Client: What is the starting design, and how does it sit on the target?

The target, a Pseudomonas lipoprotein: MLKAIGAAWLIATAVAVSGCAGDINKAPVTKQMRVSGDLEDVYYKLTAGAPSDSDCIKWIVRSAIYPKKGEFKIEYGPQSLSGPQIFSSIVGSRNGESVDLTMRDSTWIKNSPYIKAVSNYLESGVCR

The starting design, a 64-residue minibinder: NEEEVYRYLKSAKSKEEVKERAREIVKQRGDPRKEERLEELLESFGEEATKERIVIFLNYFIFN

Predicted starting complex, target first:
């Protein structure tokens, strides 16, 4: 029946769109840092506590903190007319009285301005 | 406005033309910090970046 062929084609297209999108969690690690502080304080510093209208915060697409897992995730990218896109991420993991940051970039972007700005902010206090 | 800039960038025939158009727009808007930040952003795109992704990124950058 011809309708079954059409349905199979649509399923393959949908899988290609949803399955081919780069999962930022699988992107290569481009930088790792250790920052002194409690998980929640470091998360706050990188999100709501960051300088407003700066490269450290204006590119945040979404962020979440998981205190029971001892981690947070911040995802960066542009917003577009078709929705936000995620090009970089920072995952923070509790390690005693420090937080280990793992920073990832999509393979098509190098030295992303978000990771660069956040790194400088953490190292020198300048969000650039 | 933002939709007009998007169409202008999208109509470019190459990635390099998109980048040049973005440079001109940012220069016209007159923020020297944004001009410097633009060059850093342009250097961050690798060869795998498509024209369409570059357009989306630069349009957002220009207005934010």
């Amino acid at each position: 029946m011809l309708k079954a062929i059409g349905a199979a084609w649509l399923i393959a297209t949908a899988v290609a769109v949803s399955g081919c999108a780069g999962d930022i969690n699988k992107a290569p690690v481009t930088k790792q840092m250790r920052v002194s502080g409690d998980l929640e304080d470091v998360y706050y510093k990188l999100t709501a506590g960051a300088p407003s209208d700066s490269d450290c915060i204006k590119w945040i697409v979404r962020s979440a903190i998981y205190p029971k897992k001892g981690e947070f995730k911040i995802e960066y990218g542009p917003q577009s007319l078709s929705g936000p896109q995620i090009f970089s991420s920072i995952v923070g993991s509790r390690n005693g009285e420090s937080v280990d940051l793992t920073m990832r970039d999509s393979t098509w972007i190098k030295n992303s301005p978000y990771i660069k700005a956040v790194s400088n902010y953490l190292e020198s206090g300048v969000c650039r | 406005n933002e939709e007009e800039v998007y169409r202008y960038l999208k109509s470019a025939k190459s990635k390099e033309e998109v980048k040049e158009r973005a440079r001109e727009i940012v220069k016209q808007r007159g923020d020297p910090r944004k001009e410097e930040r633009l060059e850093e952003l342009l250097e961050s795109f690798g060869e795998e970046a498509t024209k369409e992704r570059i357009v989306i990124f630069l349009n957002y950058f220009i207005f934010n």

Consultant: It has no dependable placement on the target. Every structure and outcome here is a structural model's prediction, plausible but untested by experiment.

Client: What does the swap F45K do in the binder?

Consultant: With the pose unsettled, the loop residue F45 has no identifiable partner. Predicted binding is weaker with lysine. The pose remains uncertain, so contacts offer no explanation, and the starting design stays as the baseline, the best so far.

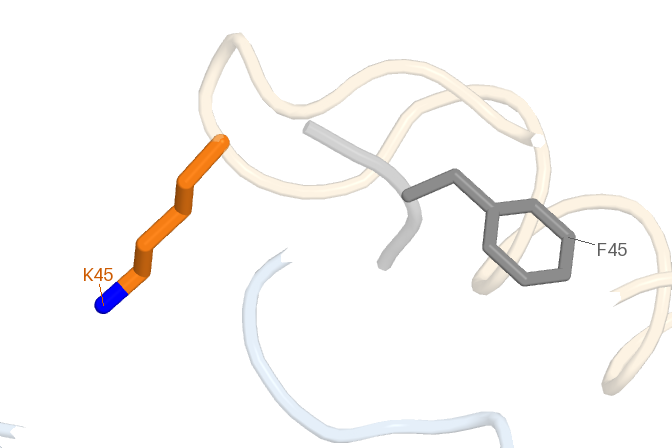
F45K, with the old binder overlaid on the new pose, the old side chain gray and the new orange; target residues would be blue, but none is close enough. Here and below, any dashes link polar atoms that lie close in one sampled model; a bond that most other predictions lack is treated as absent in the text.

Client: And E48S, in the same loop?

Consultant: E48 likewise has no reliable contacts. This design outperforms the start in silico and becomes the baseline. A pose now emerges, with S48 grazing the target's T107 and W108. A small, uncharged residue may let the loop approach more easily.

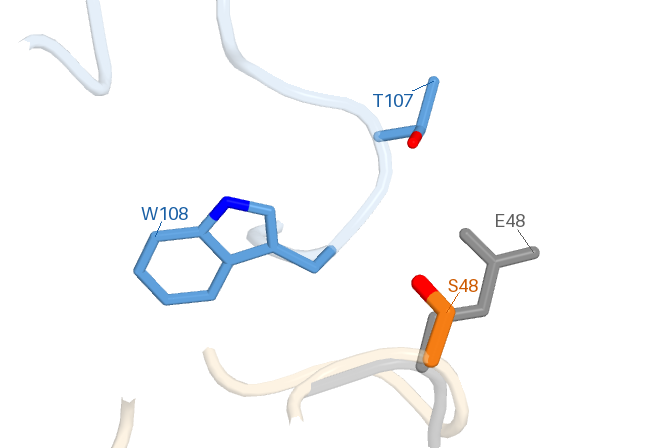
E48S beside the target's T107 and W108.

Client: What about Y60Q?

Consultant: Y60, in the binder's fourth helix, rests against the target's W59, P78 and Q79. The swap is predicted to be deleterious. The pose becomes uncertain, perhaps because glutamine lacks a broad ring to lay against tryptophan and proline.

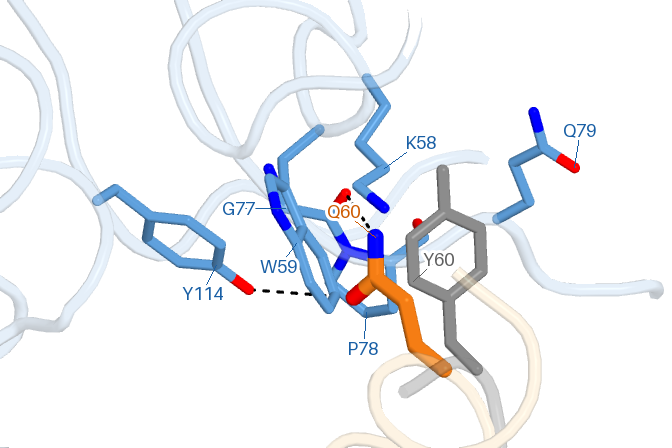
Y60Q near the target's W59, P78 and Q79.

Client: How does I56M fare, a turn earlier?

Consultant: I56 nestles against the target's P78, S80 and Q85. With methionine, predicted binding is weaker and no clear pose survives. Both are hydrophobic, so isoleucine's compact, branched shape may be what matters.

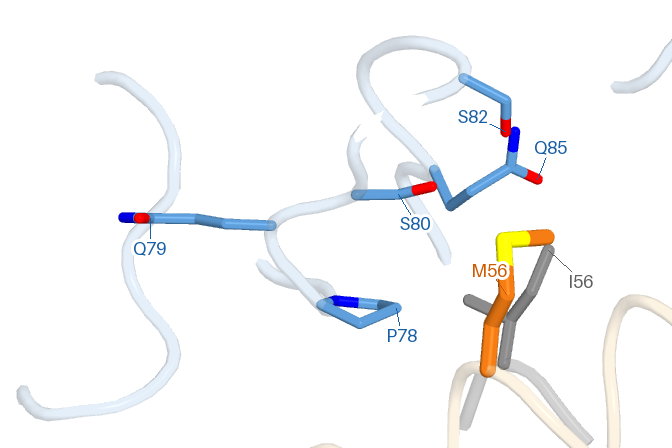
I56M near the target's P78, S80 and Q85.

Client: And F57W next door?

Consultant: F57 meets a hydrophobic patch formed by the target's W59, F87, W108, I109 and Y114. The design underperforms in silico. Its placement is unreliable, possibly because the larger ring system crowds that patch.

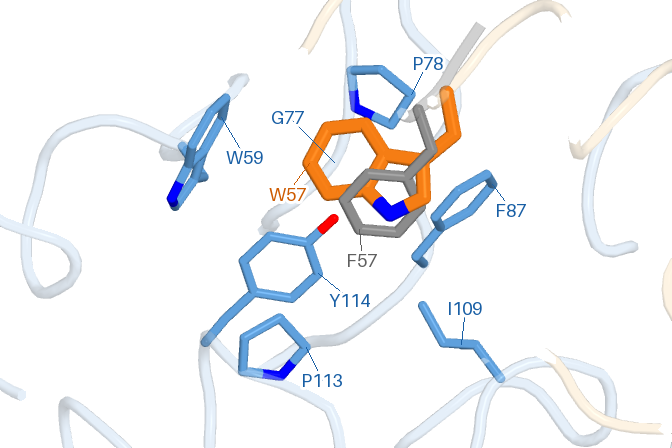
F57W among the target's W59, F87, I109 and Y114.

Client: What happens with Y60H?

Consultant: It replaces the tyrosine lying on the target's W59, P78 and Q79, and predicted binding is weaker. Again the pose is unresolved. Histidine has a ring, but probably one too small and polar to cover that surface.

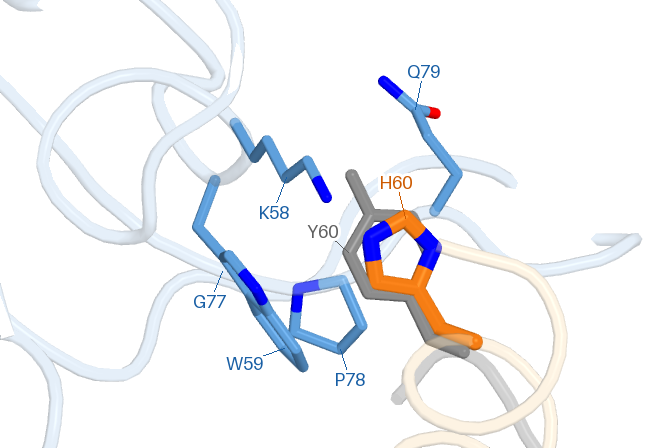
Y60H near the target's W59, P78 and Q79.

Client: And F45R?

Consultant: In this baseline, F45 leans on the target's W108. Arginine is predicted to be strongly deleterious, and the binder has no settled placement. Together with the lysine result, this suggests a long, positive side chain is a poor substitute for the hydrophobic ring.

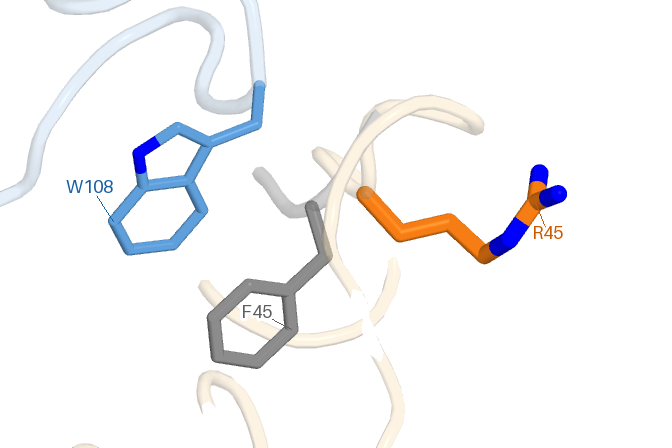
F45R, overlaid on the earlier pose, beside the target's W108.

Client: What does Y60I do?

Consultant: Once more the ring against the target's W59, P78 and Q79 is removed. Predicted binding is much weaker, with no trustworthy pose. Hydrophobicity alone seems insufficient, and all three substitutions point to a need for tyrosine's reach and flat face.

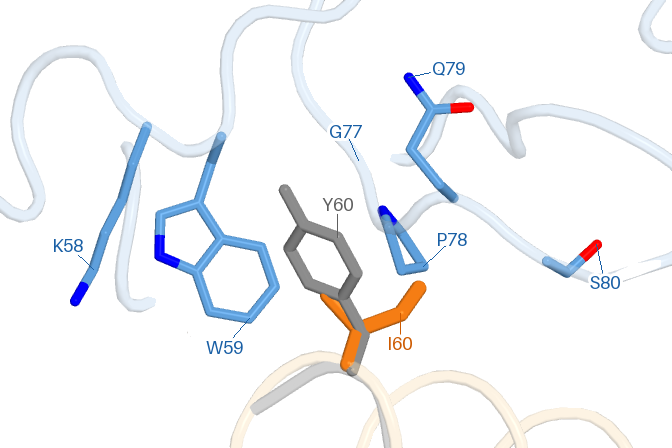
Y60I, overlaid on the earlier pose, near the target's W59, P78 and Q79.

Client: How about F57I?

Consultant: F57 sits among the target's W59, F87, W108, I109 and Y114. The swap is predicted to be about neutral, so the baseline stands. I57 touches the target's W59, P78 and W108, while the binder's F45 loses W108. A smaller nonpolar residue apparently fits by packing differently.

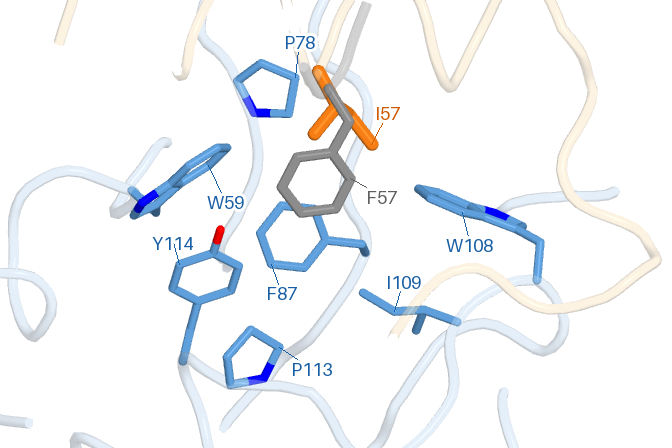
F57I among the target's W59, P78, F87 and W108.

Client: And G46I, back in the loop?

Consultant: G46 makes a backbone-to-backbone hydrogen bond with the target's W108. The design underperforms in silico and loses its defined pose. A branched side chain may obstruct that close approach, or disfavor a bend that glycine allows.

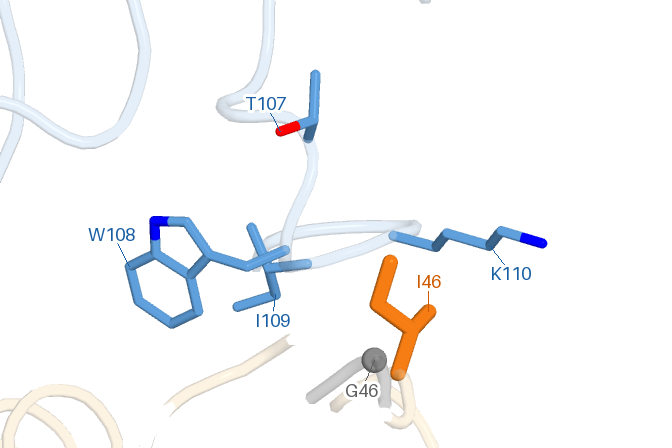
G46I beside the target's T107, W108, I109 and K110.

Client: What about E36L and A49R together?

Consultant: E36, in the binder's third helix, only brushes the target's R128, while A49 in the loop sits against the target's W108. Predicted binding is far weaker, and the pose is indeterminate. Arginine could crowd W108, or leucine could forfeit an attraction to R128, but their effects cannot be separated.

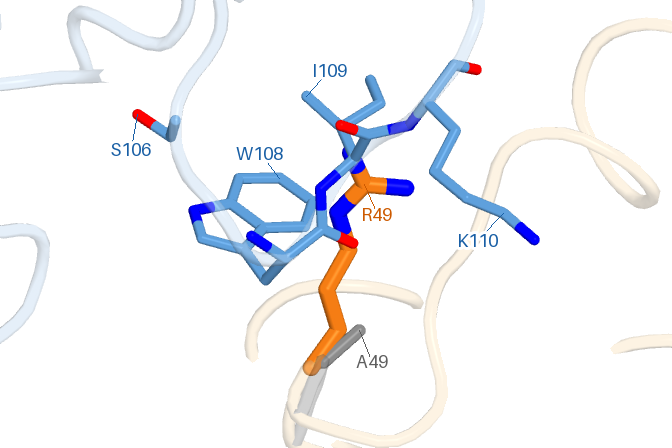
A49R, overlaid on the earlier pose, near the target's S106, W108 and I109.

Client: What comes of S44M?

Consultant: S44, in the third helix, hydrogen-bonds to the target's K110, backbone to backbone. The swap is predicted to be highly beneficial and gives the new baseline. M44 keeps that bond and reaches the target's F87, W108, P113 and Y114, probably filling hydrophobic space that serine left empty. The binder's F57 meanwhile trades W108 and I109 for P78.

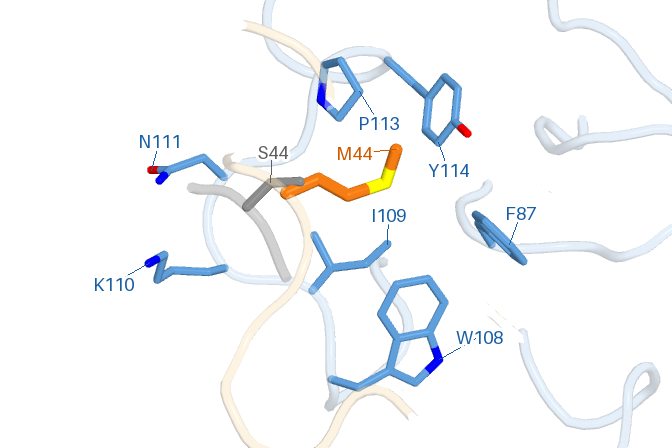
M44 replacing S44 among the target's F87, W108, K110, P113 and Y114.

Client: And R37P, in that same helix?

Consultant: R37 forms a salt bridge with the target's D55, though it also lies near the target's like-charged R128. The design underperforms badly in silico. P37 holds no lasting contact, and the binder's I56 loses Q85. The binder's E40 gains a salt bridge to K116 and M44 gains I109, but these seemingly cannot offset losing the D55 pairing and straining the helix with proline.

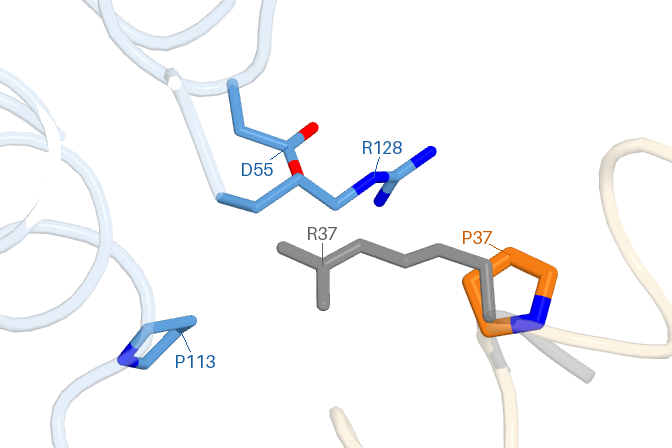
R37P near the target's D55, P113 and R128.

Client: What does S48Y do?

Consultant: S48 just skims the target's T107 and W108. With tyrosine, predicted binding is weaker. Y48 does lie against W108, but the binder's I56 parts from the target's Q85. Since serine also does better than glutamate, this position seems to prefer something small.

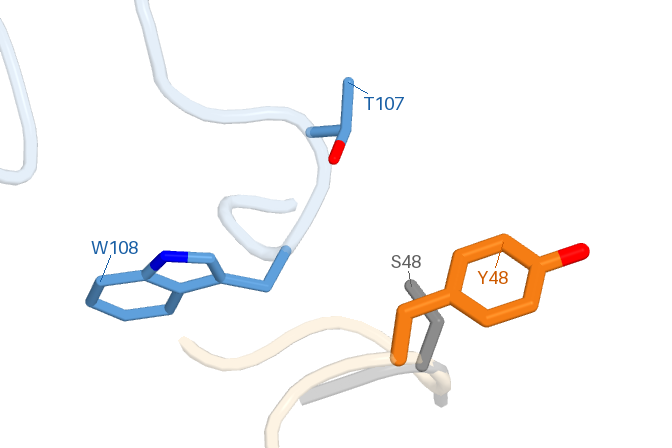
S48Y beside the target's T107 and W108.

Client: And R53H, in the fourth helix?

Consultant: The binder's R53 lies against the target's W108. This design outperforms the baseline in silico and replaces it. H53 keeps the contact and adds a hydrogen bond to W108, so a compact polar ring may suit this spot better than a long, charged chain.

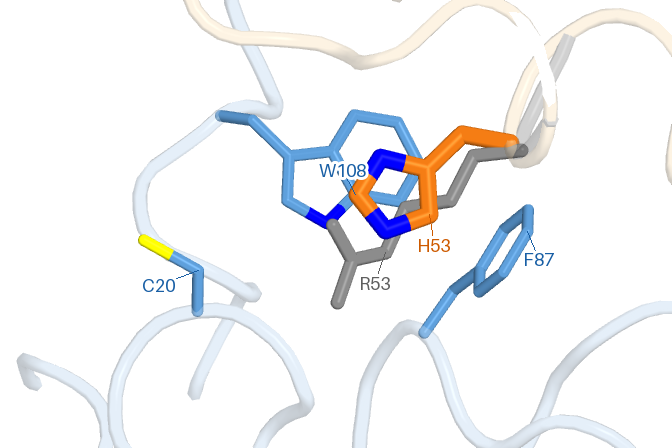
R53H, with the old binder overlaid on the new pose, near the target's C20, F87 and W108.

Client: How do A22G and L41Y fare together?

Consultant: A22, in the binder's second helix, has no persistent target contact, and L41, in the third, touches the target's P113. Predicted binding is stronger, and both swaps join the baseline. G22 still makes no steady contact. Y41 hydrogen-bonds to the target's D55 and W59 and lies against W59, P113 and Y114. The binder's E36 and E40 gain salt bridges to R128 and K116, and M44 gains I109. Lost are the binder's contacts from Y6 to L81, E43 to N111 and F57 to W59. Tyrosine's ring and hydroxyl are a plausible explanation, but neither swap is tested alone.

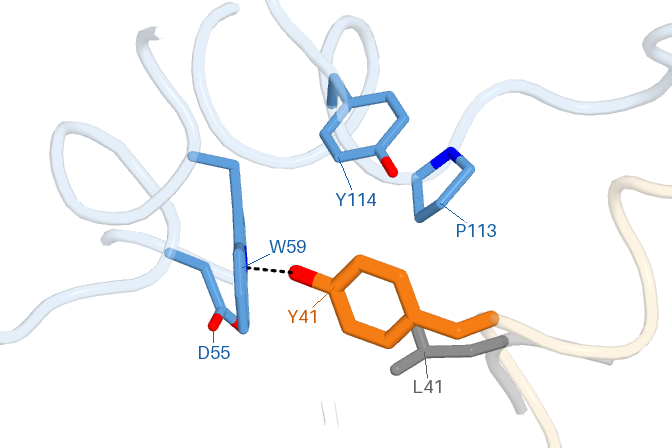
L41Y among the target's D55, W59, P113 and Y114.

Client: What about F57Y?

Consultant: F57 now rests on the target's F87. Adding a hydroxyl is predicted to be deleterious. Y57 still touches F87, but the binder's Y41 loses Y114, M44 loses I109 and F45 loses F87. As with tryptophan, extra bulk may disturb the packing, whereas the smaller isoleucine is tolerated in an earlier baseline.

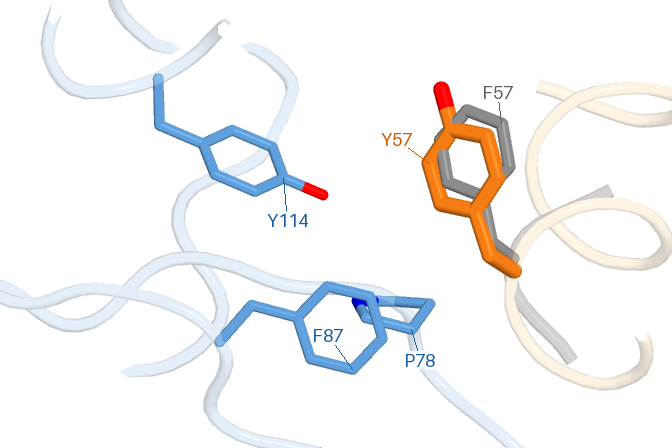
F57Y near the target's P78, F87 and Y114.

Client: Which design is best overall?

Consultant: The one carrying A22G, L41Y, S44M, E48S and R53H. Its predicted binding is far stronger than the start's, and its modelled interface is well defined.

Its sequence: NEEEVYRYLKSAKSKEEVKERGREIVKQRGDPRKEERLEEYLEMFGESATKEHIVIFLNYFIFN

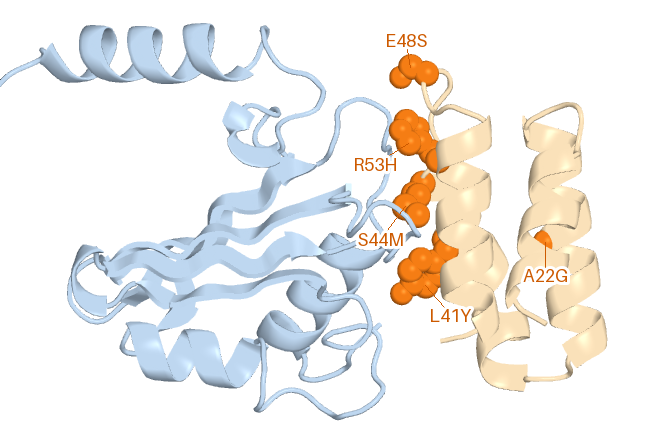
The final complex, with the target pale blue, the binder pale orange and the side chains that differ from the start as orange spheres.

Client: So what does this target want from a binder?

Consultant: The predictions favor hydrophobic cover for the target's W59, F87, I109, P113 and Y114. The binder supplies a flexible methionine at 44, a tyrosine at 41 that also makes hydrogen bonds, and a nonpolar residue no larger than phenylalanine at 57. Around the target's P78, they favor a branched isoleucine at binder position 56 and a tyrosine at 60.

The target's W108 is surrounded by the binder's F45, G46, A49 and H53, though the histidine's hydrogen bond is absent from the final model. Backbone bonds from binder positions 44 and 46 hold the target's K110 and W108, with a small residue preferred at 48. Charges complete the interface, as the binder's R33, R37, E36 and E40 pair with the target's D53, D55, R128 and K116, respectively.

The predictions argue against positive charge at binder position 45, bulk at 46, 48 or 57, proline at 37, methionine at 56, and smaller replacements for the tyrosine at 60.